Editing a nanobody against N-acetylglucosamine-induced protein 1

The target was N-acetylglucosamine-induced protein 1, from fungi. Its modelled binding site combined helical surfaces with neighbouring loops and presented both hydrophobic and acidic side chains.

Target sequence: MSINDGPSSTSSSSQREDEDTALPYWQVNVPAAQRTATCPDFLADVNDKSKRILSTPDGGYKRLSWADVKSVVAENRLDAFQRVPSDLRRYLQYVFEIKRRHGSVMEFVLRERIRWGKGEMKPRGRRPFEDASDIRILYNDWPYGIDEGIVHLVVWTKFDLAEDPSTGDLTDEARRQIDDYVRTVFGSGGEDVAWFKNWKSLKSVEAVEHFHVLLNRPDLQFVADLTGNDIPMAEKLKHSEVALIE

Starting nanobody: QVQLQESGGGLVQAGGSLRLSCTTSGPYFSFLGFSWFRQAPGEEREFVGAITSSGDTTDYADSVKGRFTISRDNAKNTFYLQMNSLKTEDTAVYYCAAGPGMLRRENAERRAKLWGQGTQVTVSS

Co-folded model of the target and the binder:
């Protein structure tokens, strides 16, 4: 589950494809038979950036290529990551329902995705990346709008990833530790692997530390082995309309 | 440089037992899956068995199932092959291999990032 609750801003774009259609943002990527006259509750309080993305037809959205992903990560332009408009809609609906039913997205993630009980939150290793039981690798439940051959994973950790308080970025040592881990676990080839940590993580006692890994066209059995046969929540929801109701 | 080192090979009578060990000089032992391979003279290297990084899943070649047991001790950074009821056809050089995830028989050679130099096991009649 991505903790980043919003897509990157599109305010720098001067192109507006279907803004003159007069469709409200909650109808744009919805089949005509399923459109509602009034804004659904799950979209009522979304921010202006989300409204602009939701107003964009999926056909007007360009997914990031692997080269784009590498550039974004290397230049630390993480705000360029955003979800396909229809995926953003589904994500917002999902988050709304989770908050309503469970009170907290993070508590749901801990219980249902990571499956670390309260007694399991203490790391067993004395240092970051020392013990594999301190780490869980899962699909991102709601991946960004990237080429469909790119696999988006989240690496959850029981240990802190040290940040420099003056910059909010990872310390050099933490960055080296993650680099070493990623090379070890996801491959020494390097060119088909990218990682990043969002520079604004949730601040709370209940937040679970994590970083993101993107794989370019990986062996899917390899990913299944690493994730314990995980399936992203968005795929589960495609196969069962009932999952949205909980 | 990270390397794997096998030990425990030797000469044993058929029906006997041996325990092979594989250690690594580098960090991240607990993140690696391990596999044993063997190669008899003039033959292709063959998969013997594998264990996941967590230690909770194992896989064995049919020819050794029930006789060989793979285990790991993360505290000692050691990966083991316990060989019981040895047969003369088990004679081979045994290699350990390591990589992320599970090194299944169909992909272990491709996925292995580290290989040992091998240890000779000779089973006499």
């Amino acid at each position: 589950m991505s903790i980043n609750d919003g897509p990157s801003s599109t305010s720098s774009s001067s192109q507006r494809e279907d803004e003159d259609t007069a469709l409200p943002y909650w109808q744009v990527n919805v089949p005509a038979a399923q459109r509602t006259a009034t804004c659904p509750d799950f979209l009522a309080d979304v921010n202006d950036k989300s409204k602009r993305i939701l107003s964009t037809p999926d056909g007007g959205y360009k997914r990031l290529s692997w080269a784009d992903v590498k550039s974004v990560v290397a230049e630390n332009r993480l705000d360029a990551f955003q979800r396909v408009p229809s995926d953003l809609r589904r994500y917002l609906q999902y988050v709304f329902e989770i908050k309503r039913r469970h009170g907290s997205v993070m508590e749901f993630v801990l219980r249902e995705r990571i499956r670390w009980g309260k007694g399991e939150m203490k790391p067993r290793g004395r240092r970051p990346f020392e013990d594999a039981s301190d780490i869980r690798i899962l699909y991102n439940d709601w991946p960004y709008g990237i080429d469909e051959g790119i696999v988006h994973l989240v690496v959850w950790t029981k240990f802190d990833l040290a940040e420099d308080p003056s910059t909010g970025d990872l310390t050099d040592e933490a960055r080296r530790q993650i680099d070493d881990y990623v090379r070890t676990v996801f491959g020494s080839g390097g060119e088909d692997v990218a990682w990043f940590k969002n520079w604004k993580s949730l601040k709370s006692v209940e937040a679970v530390e994590h970083f993101h890994v993107l794989l370019n066209r990986p062996d899917l059995q390899f990913v299944a082995d690493l994730t314990g046969n995980d399936i992203p929540m968005a795929e589960k929801l495609k196969h069962s309309e009932v999952a949205l109701i909980e | 440089q990270v390397q794997l080192q096998e030990s425990g090979g030797g000469l044993v009578q058929a029906g006997g037992s041996l325990r092979l060990s594989c250690t690594t000089s580098g960090p991240y032992f607990s993140f690696l899956g391990f596999s044993w391979f063997r190669q008899a003279p003039g033959e292709e290297r063959e998969f013997v068995g594998a264990i996941t990084s967590s230690g909770d899943t194992t896989d064995y070649a049919d020819s050794v199932k029930g006789r060989f047991t793979i285990s790991r001790d993360n505290a000692k950074n050691t990966f083991y092959l316990q060989m019981n009821s040895l047969k003369t056809e088990d004679t081979a050089v045994y290699y350990c291999a390591a990589g992320p995830g599970m090194l299944r028989r169909e992909n272990a050679e491709r996925r292995a990032k580290l290989w040992g130099q091998g240890t000779q096991v000779t089973v006499s009649s």

All structures and binding outcomes were computational estimates, and none was measured. Residues were numbered sequentially along each chain, not by an antibody scheme. Each mutant was made from, and compared with, the best design so far, called the parent sequence.

1. Leu32Gln placed an amide in the binder's CDR1 loop, where leucine had no steady target contact. With this edit, predicted affinity fell. The mutant could not be placed confidently on the target, and no lost contact explained why.

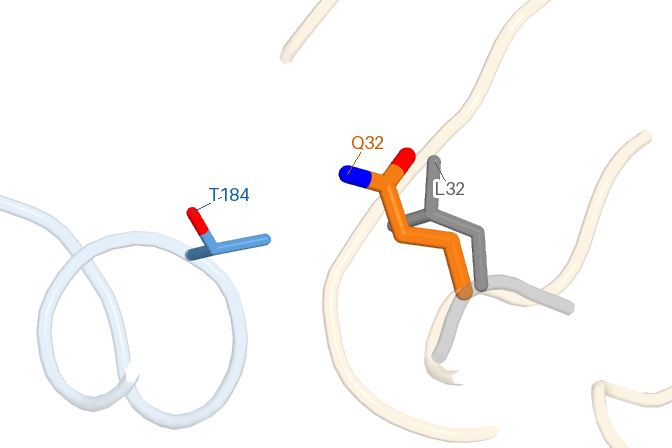
Leu32Gln near target Thr184, with the old side chain gray, the new one orange and the target blue. Here and below, any dashes link polar atoms that lie close in one sampled model; only those that persist from model to model count as bonds in the text.

2. Leu32Asn replaced the same leucine with a shorter amide. This mutant underperformed the parent sequence in predicted binding. Its binding arrangement was also uncertain. Together, the two results suggested that leucine's hydrophobic side chain helped support the loop.

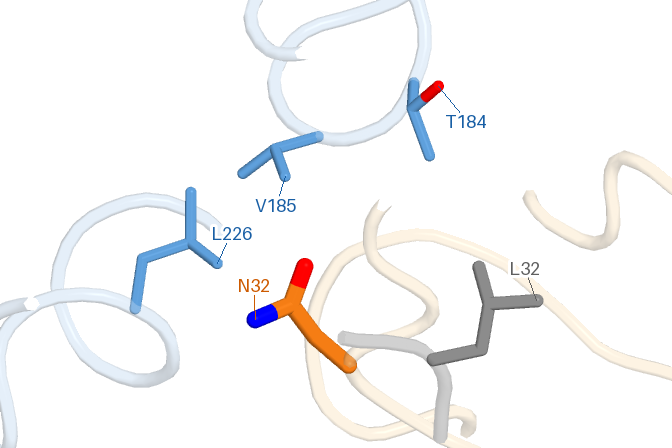
Leu32Asn, overlaid on the parent's pose, with target Thr184, Val185 and Leu226.

3. Tyr28Ala removed a CDR1 ring that rested against target Thr184. The edit yielded a binder predicted to be looser. No reliable complex emerged, perhaps because a methyl group could not replace the ring's broad packing surface.

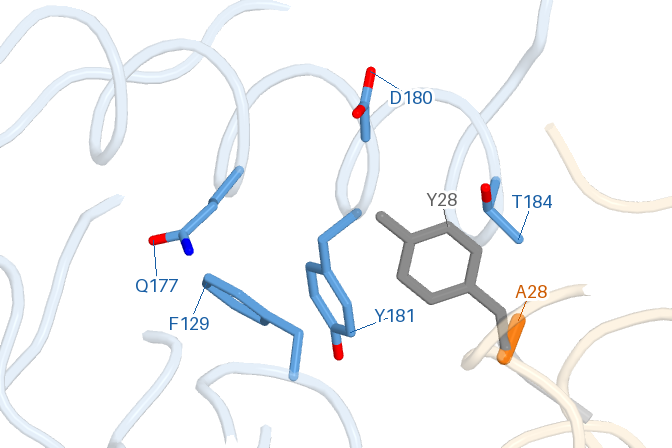
Tyr28Ala with target Phe129, Gln177, Asp180, Tyr181 and Thr184.

4. Ser30Asp changed a CDR1 serine that hydrogen-bonded to the backbone of target Glu130 and Ala132. This acidic replacement weakened predicted binding. The docking geometry was unresolved, but a carboxylate would probably be unwelcome beside target Glu130 and Asp131.

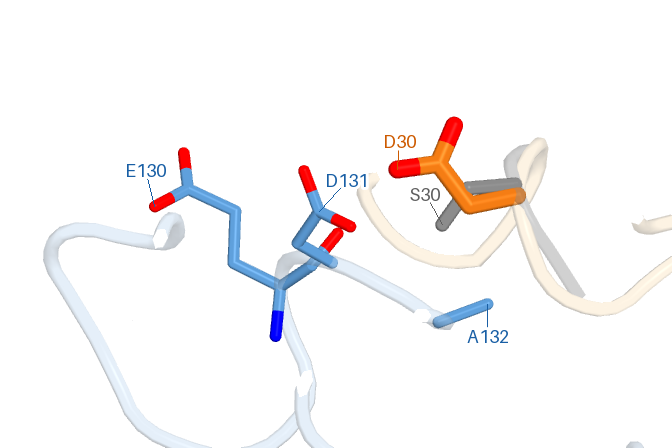
Ser30Asp, overlaid on the parent's pose, with target Glu130, Asp131 and Ala132.

5. Ser30Arg gave that hydrogen-bonding position a long, positive side chain. Put simply, the binder was expected to stick less tightly. It too lacked a dependable pose. Since both charges lost ground, serine's small size and bonding geometry probably mattered more than charge.

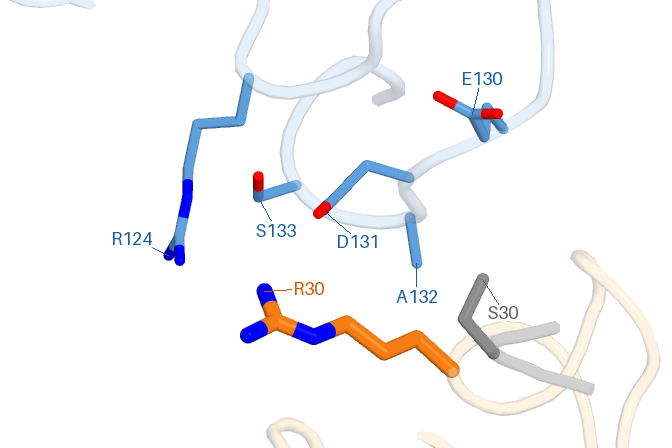
Ser30Arg with target Arg124, Glu130, Asp131, Ala132 and Ser133.

6. Pro100Glu replaced a proline in the binder's CDR3 loop that packed against target Val185 and Phe222. Modelled binding moved downward relative to the parent sequence. No convincing placement was found, plausibly because burying a charge against these hydrophobic residues was costly.

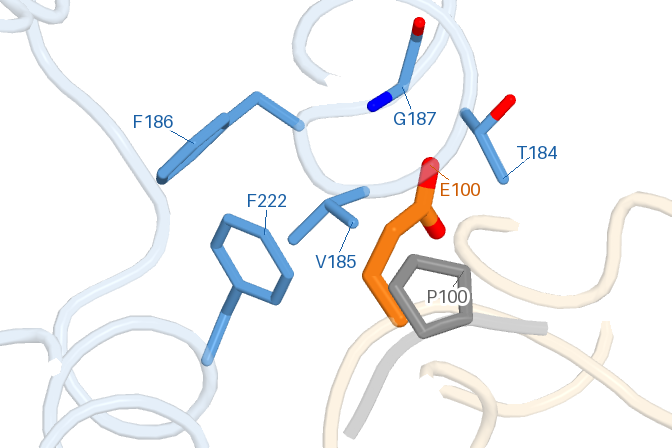
Pro100Glu with target Thr184, Val185, Phe186, Gly187 and Phe222.

7. Phe31Gly removed a CDR1 side chain that touched target Phe129, Glu130, Asp131, Ala132, Ile135 and Tyr181. Once the binder was modified in this way, its computed affinity fell. The complex was poorly defined; glycine may have left a gap and loosened the loop.

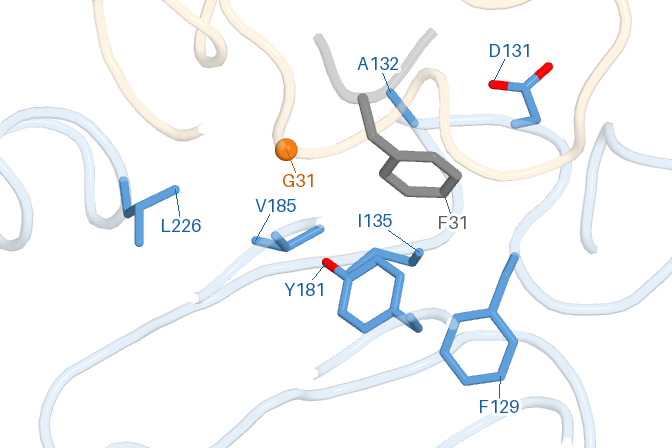
Phe31Gly with target residues including Phe129, Ala132, Ile135 and Tyr181.

8. Phe31Val offered the same target patch a smaller, branched hydrophobic group. The mutant was predicted to underperform the parent sequence. Its position on the target remained uncertain, and valine apparently could not stand in for the ring in this background.

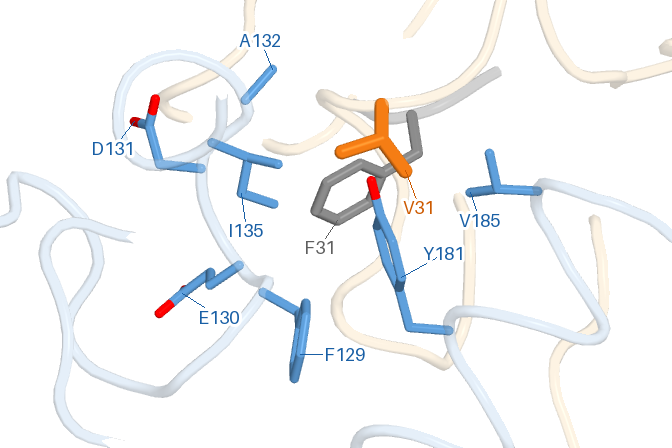
Phe31Val with target residues including Phe129, Ala132, Ile135 and Tyr181.

9. Pro100Gly removed the CDR3 ring that lay against target Val185 and Phe222. It yielded a tighter predicted binder and was carried forward. Gly100 formed a backbone-to-backbone hydrogen bond with target Val185. Binder Tyr28 also gained packing against target Phe129 and Tyr181 and a hydrogen bond to the backbone of Gln177. Glycine, which is flexible and has the backbone NH that proline lacks, probably let the binder settle more closely.

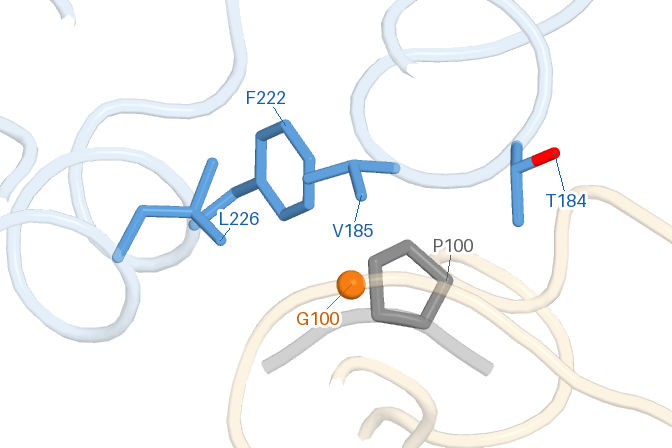
Pro100Gly with target Thr184, Val185, Phe222 and Leu226.

10. Phe31Thr replaced the CDR1 ring, which now touched target Phe129, Asp131, Ala132, Ile135 and Tyr181. This small polar replacement strengthened predicted binding and was kept. Thr31 packed against target Ala132 and Tyr181, while binder Met102 gained contact with target Asp225. The similarly sized valine had fared worse, but with Pro100 still present, so the difference could have reflected threonine's hydroxyl, the altered CDR3, or both.

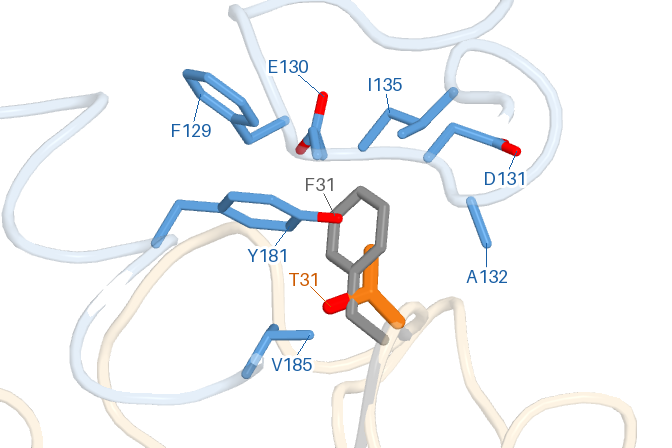
Phe31Thr with target residues including Phe129, Ala132, Ile135 and Tyr181.

11. Tyr28Ala was applied to the new parent sequence, whose tyrosine packed against target Phe129, Asp180 and Tyr181. The binder was predicted to stick far less tightly. Ala28 only grazed Phe129, suggesting that the ring had been an anchor spanning a target loop and helix.

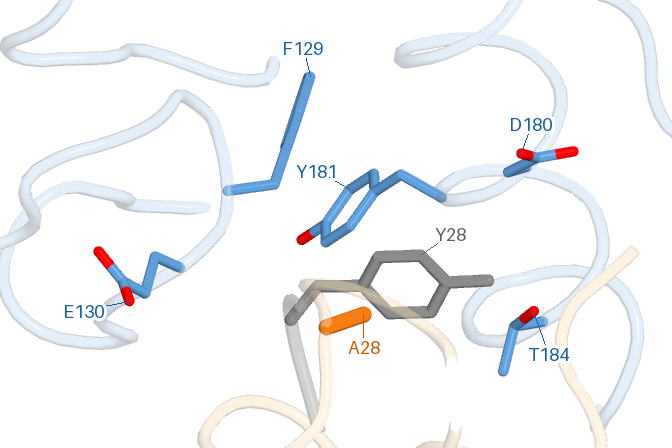
Tyr28Ala with target Phe129, Glu130, Asp180, Tyr181 and Thr184.

12. Arg110Asn changed a CDR3 arginine that formed a salt bridge with target Asp219. In the model, binding moved downward. Asn110 made no lasting contact with the target, presumably because it lacked both the reach and the charge to pair with the aspartate.

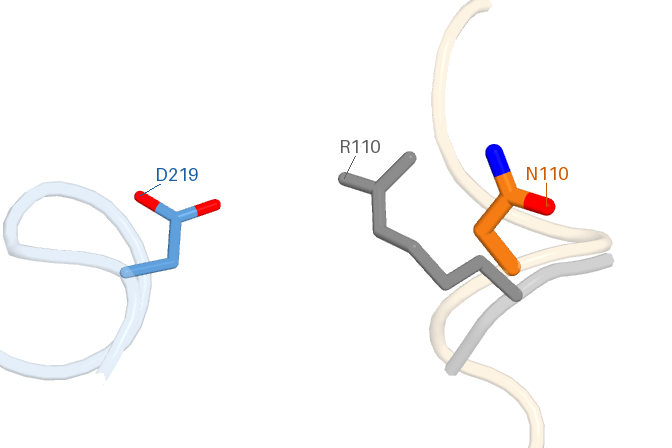
Arg110Asn with target Asp219.

13. Phe29Ala shortened a CDR1 residue with no consistent target contact. With this edit, predicted affinity fell sharply. Ala29 likewise made no steady contact, but binder Met102 lost its packing against target Asp225, and binder Arg111 lost its salt bridge to target Asp219. These effects in CDR3 suggested that the phenylalanine supported the arrangement of the binding loops from within.

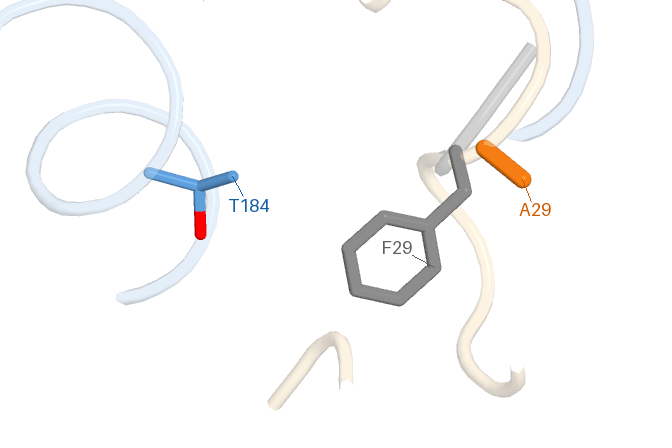
Phe29Ala with target Thr184.

14. Met102Pro replaced a CDR3 methionine that packed against target Asp225 and hydrogen-bonded to it through its own backbone. The mutant outperformed the parent sequence in predicted binding and took its place. Pro102 kept the packing without the hydrogen bond. Binder Val2 and Lys113 gained contacts with target Asp180 and Thr184, respectively, although binder Arg111 lost its bridge to target Asp219. Proline may have held the loop in a shape favorable enough to outweigh those losses.

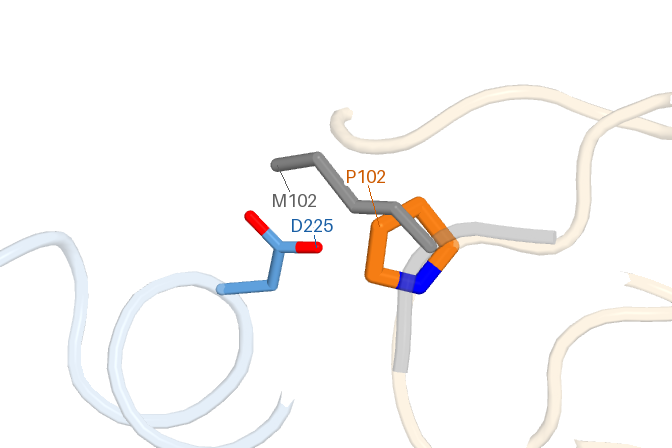
Met102Pro with target Asp225.

15. Ser30Tyr enlarged the CDR1 serine that bonded to the backbone of target Glu130 and Ala132. It yielded a far looser predicted binder. Tyr30 packed against those residues and bonded instead to the backbone of target Phe129, and the binder shifted. Its Thr31 and Pro102 gained hydrophobic contacts, but its Val2, Pro27 and Tyr28 lost their respective contacts with target Asp180, Glu130 and Gln177. The bulky ring probably forced a poorer overall fit.

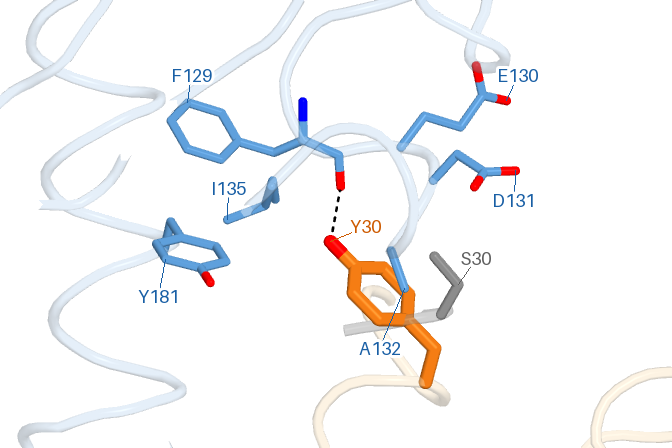
Ser30Tyr with target residues including Phe129, Glu130 and Ala132.

16. Gly101Asp added a charged side chain to a CDR3 position that only brushed target Leu226. Computed binding moved steeply downward. No trustworthy pose was obtained. Aspartate may have been ill suited to the neighbouring leucine, or the loop may have needed glycine's backbone freedom.

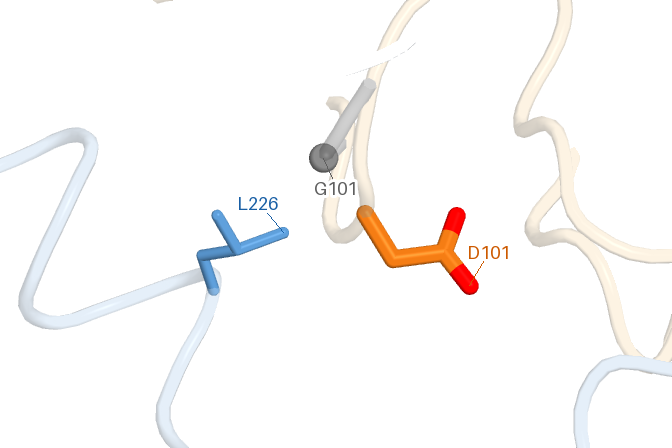
Gly101Asp with target Leu226.

The best design overall carried Phe31Thr + Pro100Gly + Met102Pro. Its predicted binding was far better than that of the starting nanobody, and its interface was modelled with confidence.

Final sequence: QVQLQESGGGLVQAGGSLRLSCTTSGPYFSTLGFSWFRQAPGEEREFVGAITSSGDTTDYADSVKGRFTISRDNAKNTFYLQMNSLKTEDTAVYYCAAGGGPLRRENAERRAKLWGQGTQVTVSS

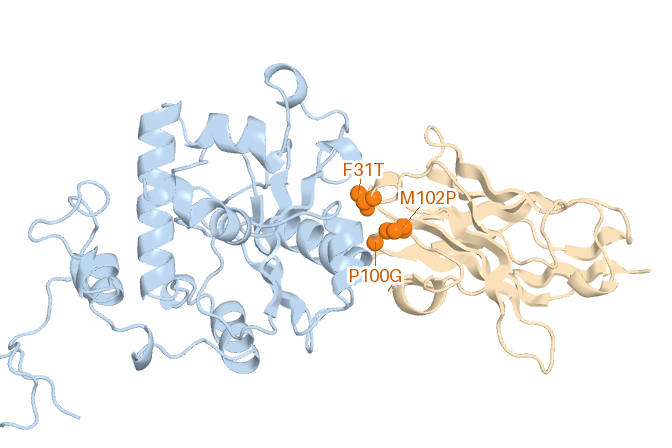
The final complex, with the target pale blue, the binder pale orange and side chains that differ from the start as orange spheres.

In CDR1, the predictions favored a large aromatic Tyr28 against target Phe129, Asp180 and Tyr181, and a small Ser30 hydrogen-bonded to the backbone of target Glu130 and Ala132. Compact Thr31 suited target Ala132 and Tyr181, at least with Gly100 present. Hydrophobic residues were preferred at binder positions 29 and 32, probably as loop supports, although Leu32 also touched target Thr184 in the final complex.

In CDR3, the predictions favored Gly100, Gly101 and Pro102, with long, positive side chains facing the target's aspartates. Binder Arg110 paired with target Asp219, while binder Arg104 and Arg111, neither of which was edited, paired with target Asp225. The changes to avoid, by these predictions, were trimming the rings at binder positions 28 and 29, adding charge or bulk at 30, placing amides at 32, introducing acidic residues at 100 or 101, and giving up the arginine at 110.